Designing an antibody Fv against a RelE/ParE family toxin

The surface this binder covers is mostly helical, with a short strand at one side. It combines a run of positively charged side chains, a hydrophobic patch and backbone groups open to hydrogen bonding. It belongs to a bacterial RelE/ParE family toxin from a type II toxin-antitoxin system. All structures and binding effects described here come from computation, not from measurement.

Target sequence: MRPIQKLELVLTDTAKSDLRAIGKFIAKDNPKAASDFMLELVNKLFSLAENGVTGPSRDHVRKNFRGFPYRNRCFYFWSIDNQMVVVRILDGHQDIASQDFPTTYS

Starting binder: VH: QVQLKESGPGLVAPSQSLSITCTVSGFSLTSYDVHWVRQPPGKGLEWLGVILDNGSAFYNSALMSRVSISKDNSKSQVFLKMKSLQTDDTAMYYCAREGSDSGGGTGALDYWGQGTSVTVSS VL: QAVVTQESALTTSPGETVTLTCRSSTGAVASVYDANWVQEKPDHLFTGLIGGTSNRVPGVPARFSGSLIGDKAALTITGAQTEDEAIYFCALEFVFTYVFGGGTKLTVL

Binder residues carry the prefix VH or VL, and residues without a prefix are the target's. Numbering runs sequentially along each chain and follows no antibody scheme.

In the starting model, CDR-H2 lies along the helix bearing K24, A27 and K28. CDR-L1 hydrogen bonds to the strand at L9 and L11, while CDR-L3 covers L19, M38 and V42 and reaches R20 and K24. Acidic binder residues pair with K16, R20 and K24. Each trial mutates the parent sequence, meaning the best design up to that point, and is judged against it.

Trial 1. VH D53->Y / VH N54->D is expected to leave binding about as it is. In the parent, VH D53 forms a salt bridge with K24, and VH N54 rests against the same lysine. Afterward, the tyrosine hydrogen bonds to K24 and the new aspartate takes over the salt bridge. The negative charge moves one place along CDR-H2, so K24 keeps an acidic partner, which may explain the even result. Neither mutation is kept.

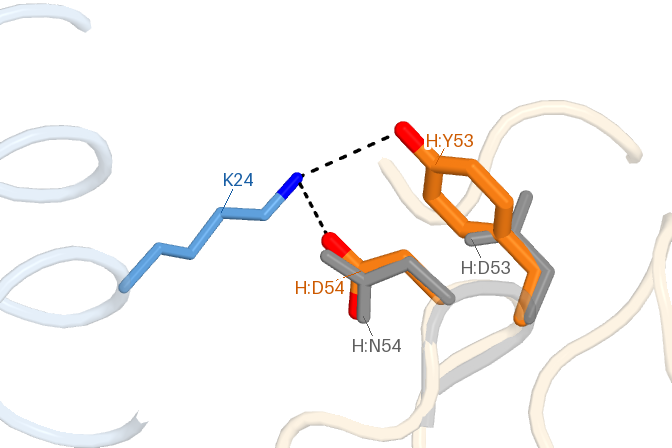
VH D53->Y / VH N54->D beside K24, with the old binder laid onto the new pose, old side chains in gray, new ones in orange and the target in blue. Here and below, any dashes link polar atoms that lie close in one sampled model; the text counts only contacts that most of the models share.

Trial 2. Assuming the binder acquires VH S56->N / VH G103->A, the complex is predicted to be less stable. VH S56 in CDR-H2 touches A27 and hydrogen bonds to the K28 backbone. Asparagine still touches A27 but bonds to the K24 backbone, while VH D53 loses its salt bridge and VH N54 its contact with K24. In CDR-H3, the alanine gives up the glycine's faint contact with D13. A larger residue at VH 56 may displace its neighbors, though this trial cannot separate the two mutations. The parent sequence stays.

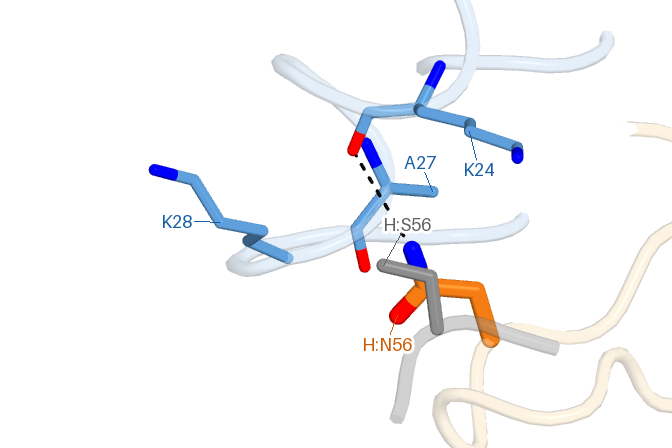
VH S56->N with target residues K24, A27 and K28.

Trial 3. In the model, the VH S100->Y / VL F96->Y variant seems to bind more strongly than the parent sequence. VH 100 in CDR-H3 has no lasting contact with the target as either serine or tyrosine. At VL 96 in CDR-L3, both rings lie against R20 and K24, whose long side chains suit an aromatic face, and tyrosine adds a hydroxyl compatible with these polar surroundings. VH F58 also picks up contacts with G23 and K24. Neither mutation can be credited alone, and both pass into the new parent sequence.

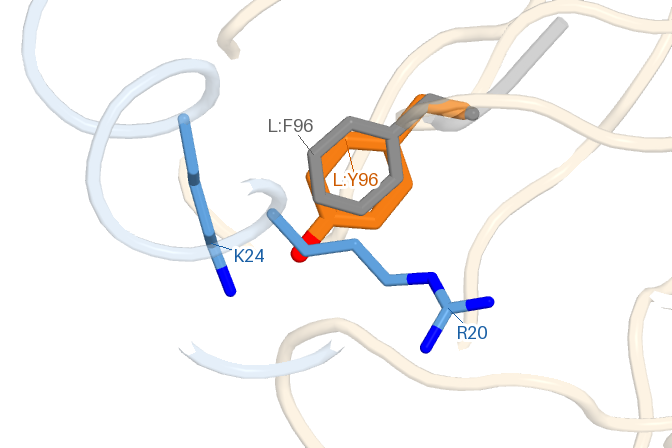
VL F96->Y with target residues R20 and K24.

Trial 4. With VH S56->K, predicted binding comes out far weaker than for the parent sequence. In this parent, the serine touches A27 and hydrogen bonds to the backbones of K24 and K28. The lysine variant cannot be placed reliably on the target, so its contacts are unknown. A long side chain plausibly fits poorly so near the helix, and the target's lysines may repel it as well. The mutation is dropped.

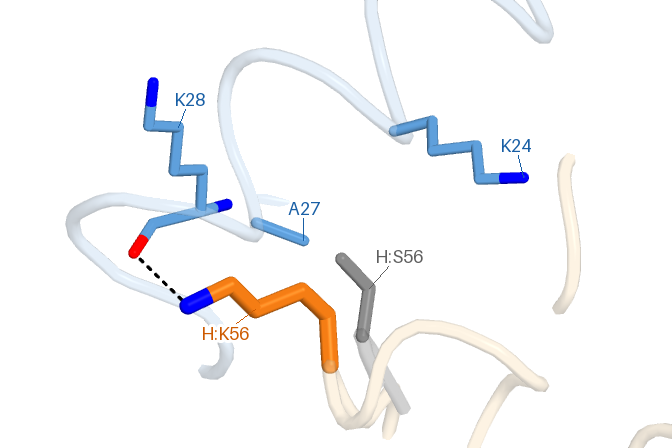
VH S56->K with target residues K24, A27 and K28.

Trial 5. For binding to the target, VL S31->F is computed to be detrimental. This CDR-L1 serine hydrogen bonds to the L9 backbone and pairs its own backbone with that of L11. Phenylalanine loses both bonds and leans on V10. New hydrophobic contacts, from VL V29 to F46 and from VL V32 to L9, apparently fail to make up for the polar hold on the strand. The serine stays.

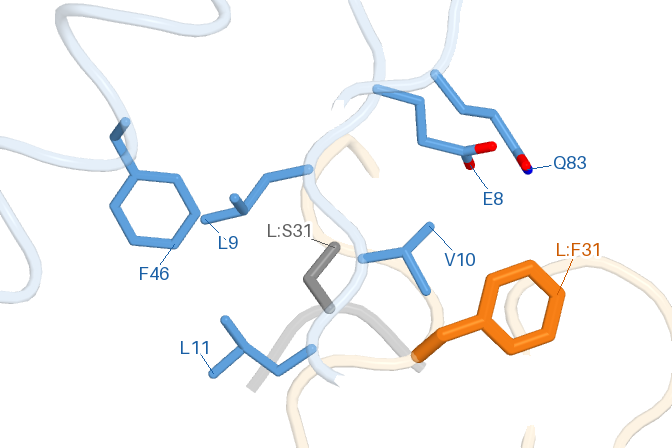
VL S31->F with target residues E8 through L11, F46 and Q83.

Trial 6. The predicted affinity conferred by VH N54->R / VH T106->A trails that of the parent sequence by a wide margin. Arginine abandons the asparagine's contact with K24, and in CDR-H3 alanine only grazes R20, against which the threonine rests. The VH D53 salt bridge and the VH S56 hydrogen bonds also vanish, while VH Y59 and VH M64 find new contacts around K32 and S35. A positive charge near K24 and K28 may push CDR-H2 out of place, although the reduced contact with R20 could contribute too. Both mutations are discarded.

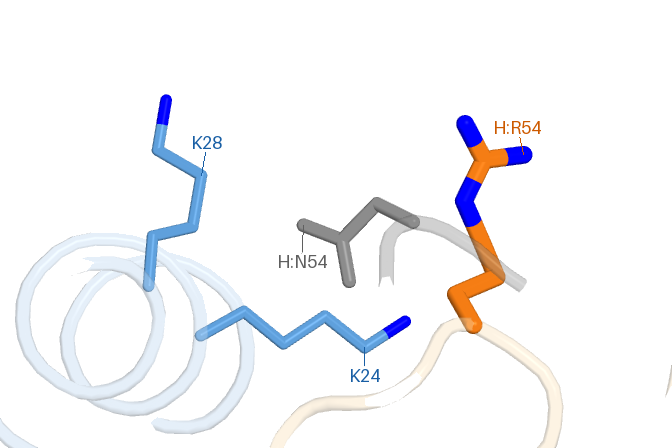
VH N54->R with target residues K24 and K28.

Trial 7. VL Y96->N is expected to weaken binding. The tyrosine spans R20 and K24, whereas asparagine engages only R20, touching it and hydrogen bonding to its backbone. VH G104 gains a backbone hydrogen bond to R20, but VL S31 loses its bond to L9. A small amide seems unable to replace the broad surface of the ring, even with the added polar contacts. The tyrosine is retained.

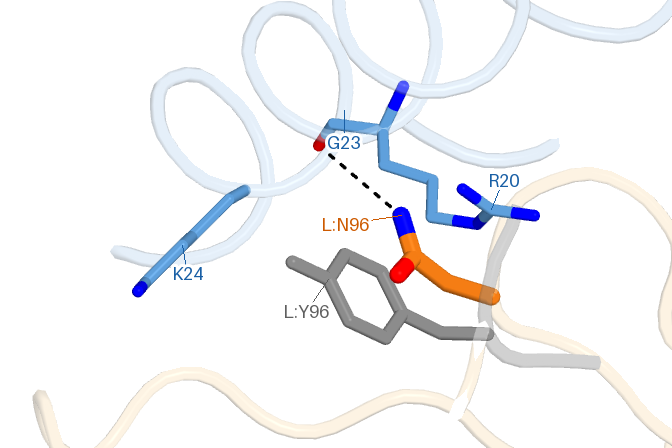
VL Y96->N with target residues R20, G23 and K24.

Trial 8. If the binder acquires VL S31->V / VL V32->F, the modelled complex is less stable. VL V32 touches L11 and F46, and phenylalanine extends that reach to L9, L19, V42 and L45. Valine at VL 31 rests against L9 but has no hydroxyl, and the hydrogen bonds to the strand disappear. As in trial 5, extra hydrophobic contact appears not to repay that loss, though the effect of VL V32->F alone is unknown. The parent sequence is unchanged.

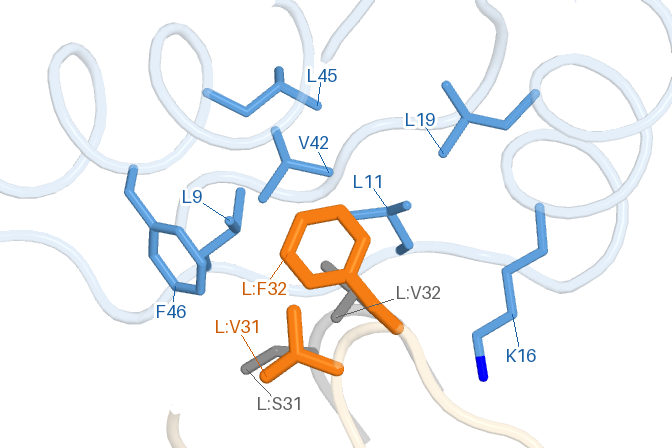
VL S31->V / VL V32->F with target residues L9, L11, K16, L19, V42, L45 and F46.

Trial 9. By prediction, the VL Y96->E variant seems to bind far less strongly than the parent sequence. Glutamate forms a salt bridge with R20 but gives up the ring's contact across R20 and K24. K24 also loses its interactions with VH D53, VH N54 and VH S56, as new heavy-chain contacts appear at P31, S35 and D36. This suggests that the ring helps hold K24 and CDR-H2 together, and that a complementary charge is no substitute. The mutation is not kept.

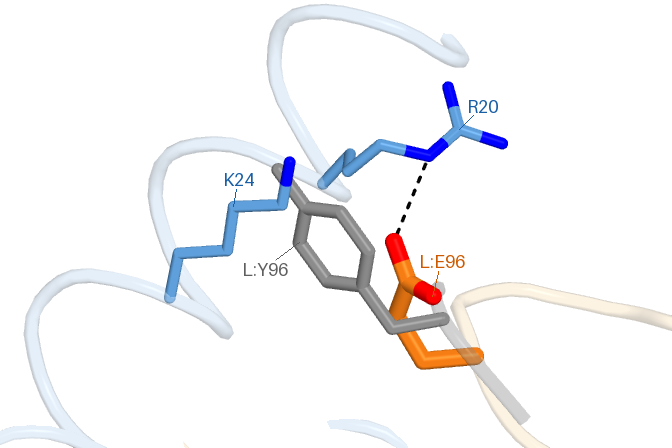
VL Y96->E with target residues R20 and K24.

Trial 10. With VL S31->R / VL Y96->V, computed binding comes out much weaker. Arginine lies along E8 and V10, forms a salt bridge with E8 and preserves the backbone pairing with L11, but the serine's bond to L9 is gone. Valine touches R20 and falls short of K24. R20 gains polar partners in VH D33 and VH Y100, yet each mutation removes a contact also lost in earlier setbacks, so either or both may be responsible. Neither is carried forward.

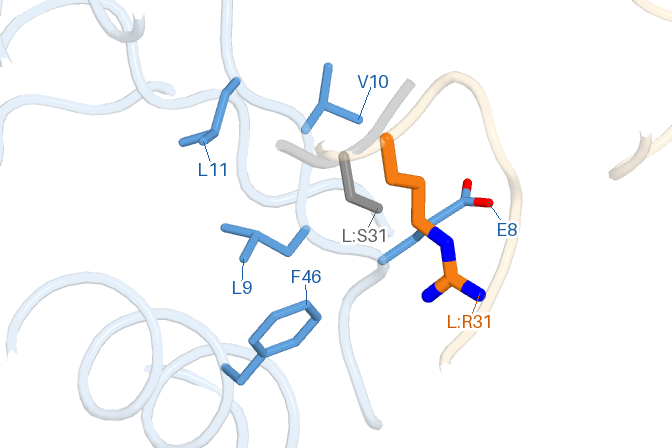
VL S31->R with target residues E8 through L11 and F46.

Trial 11. For binding to the target, VH S56->E is predicted to be strongly detrimental. Glutamate touches A27 and K28, but it forms no salt bridge and loses the serine's hydrogen bonds to the helix backbone. VH D53 and VH N54 lose their hold on K24 as well. Since both charges fare badly at VH 56, side-chain size is the likelier common cause. The parent sequence stays.

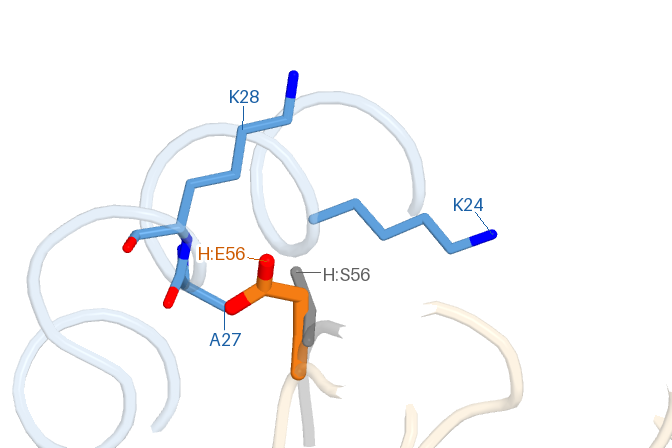
VH S56->E with target residues K24, A27 and K28.

Trial 12. The modelled affinity conferred by VH G103->P / VH G107->L roughly equals that of the parent sequence. Neither CDR-H3 position engages the target consistently, before or after. Proline restricts the backbone and leucine adds bulk, but both seem to be tolerated away from the contact surface. The parent keeps its glycines.

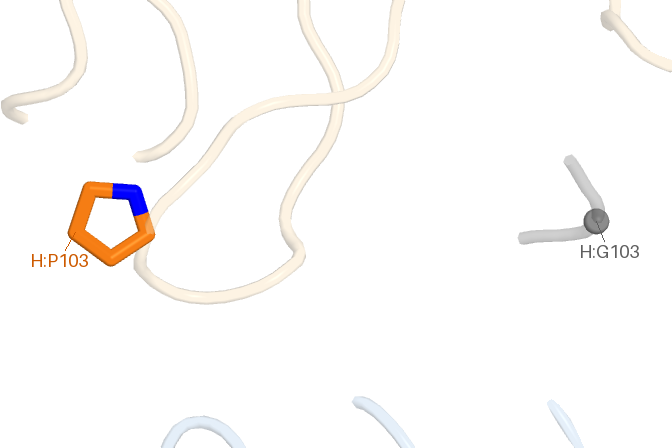
VH G103->P, with the old binder laid onto the new pose and no target residue near enough to draw.

Trial 13. VH D53->E / VH Y59->V is expected to weaken binding greatly. Glutamate preserves the salt bridge with K24, while valine loses the tyrosine's contact with P31, and neighboring VH F58 comes away from K24. Aromatic rings sit well against proline, so that loss may matter, and the longer acid may also shift CDR-H2. These modest contact changes do not fully explain so large a drop. Both mutations are set aside.

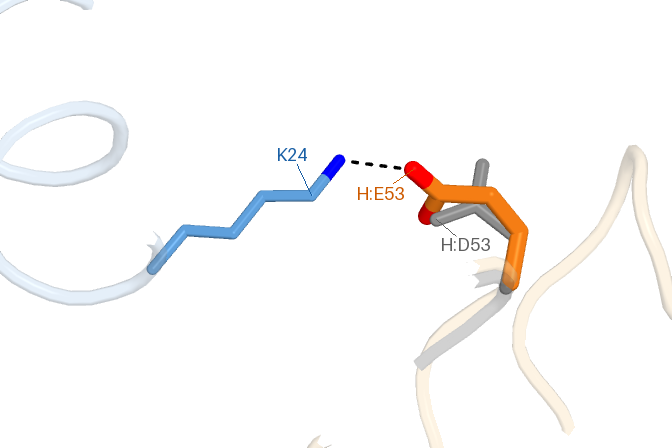
VH D53->E with target residue K24.

Trial 14. Assuming the binder acquires VH S56->G, the complex is predicted to be more stable. Glycine gives up the serine's hydrogen bonds and only brushes A27 and K28, and VH F58 loses contact with K24. However, VH N54 now bonds to the K24 backbone and touches K28, and VH T106 gains a hydrogen bond to R20. Removing the side chain probably gives the loop room or flexibility to settle against the helix, consistent with the poorer results for asparagine, lysine and glutamate. This variant becomes the parent sequence.

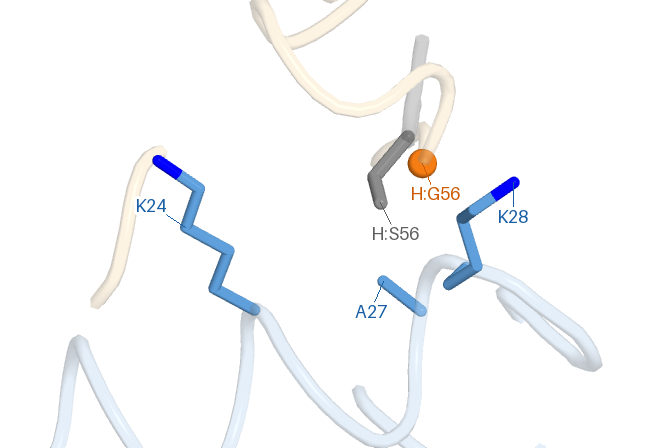
VH S56->G with target residues K24, A27 and K28.

Trial 15. In the model, the VH L52->F / VH T106->Y variant seems to bind less strongly than the parent sequence. Phenylalanine in CDR-H2 keeps the leucine's contact with K24 and adds A27. Tyrosine still lies against R20 but lacks the threonine's hydrogen bond. Elsewhere, VH D33 gains a salt bridge with K24, and VL F94 trades M38 for L19. The lost bond or the added bulk may outweigh the gains, and neither mutation is kept.

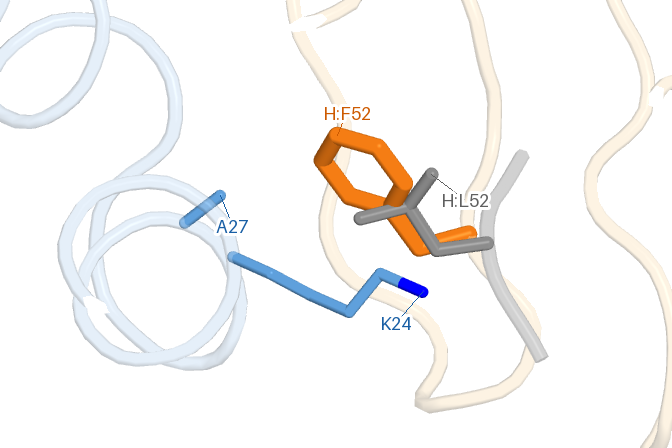
VH L52->F with target residues K24 and A27.

The best design overall is that of trial 14, carrying VH S56->G / VH S100->Y / VL F96->Y. It is predicted to bind far better than the starting binder, and its interface is modelled with confidence.

Final binder: VH: QVQLKESGPGLVAPSQSLSITCTVSGFSLTSYDVHWVRQPPGKGLEWLGVILDNGGAFYNSALMSRVSISKDNSKSQVFLKMKSLQTDDTAMYYCAREGYDSGGGTGALDYWGQGTSVTVSS VL: QAVVTQESALTTSPGETVTLTCRSSTGAVASVYDANWVQEKPDHLFTGLIGGTSNRVPGVPARFSGSLIGDKAALTITGAQTEDEAIYFCALEFVYTYVFGGGTKLTVL

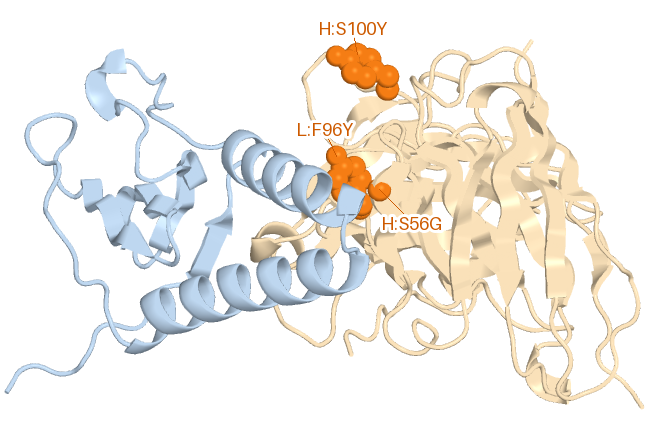
The whole final complex, with the target in pale blue, the binder in pale orange and the side chains that differ from the start as orange spheres.

Along this target's basic helix, the predictions favor acidic partners combined with an aromatic ring. VH D53 pairs with K24, VL E93 with R20 and VL D34 with K16, while tyrosine at VL 96 spans R20 and K24. Modest polar side chains at VH N54 and VH T106 supply hydrogen bonds, and VH 56 does best as glycine. VH Y100 arrives together with VL Y96 and has no established role of its own.

At the strand, the predictions favor serine at VL 31, bonded to the backbones of L9 and L11. Nonpolar VL V32, VL F94 and VL V95 cover the hydrophobic patch, and the rings of VH F58 and VH Y59 cover the region around A27 and P31. The predictions argue against anything larger than serine at VH 56 or VL 31, against losing the ring at VL 96 and, less certainly, against a positive charge at VH 54 or losing the ring at VH 59. A new salt bridge or hydrophobic contact is unlikely to help here if it costs the hold on K24 or on the strand.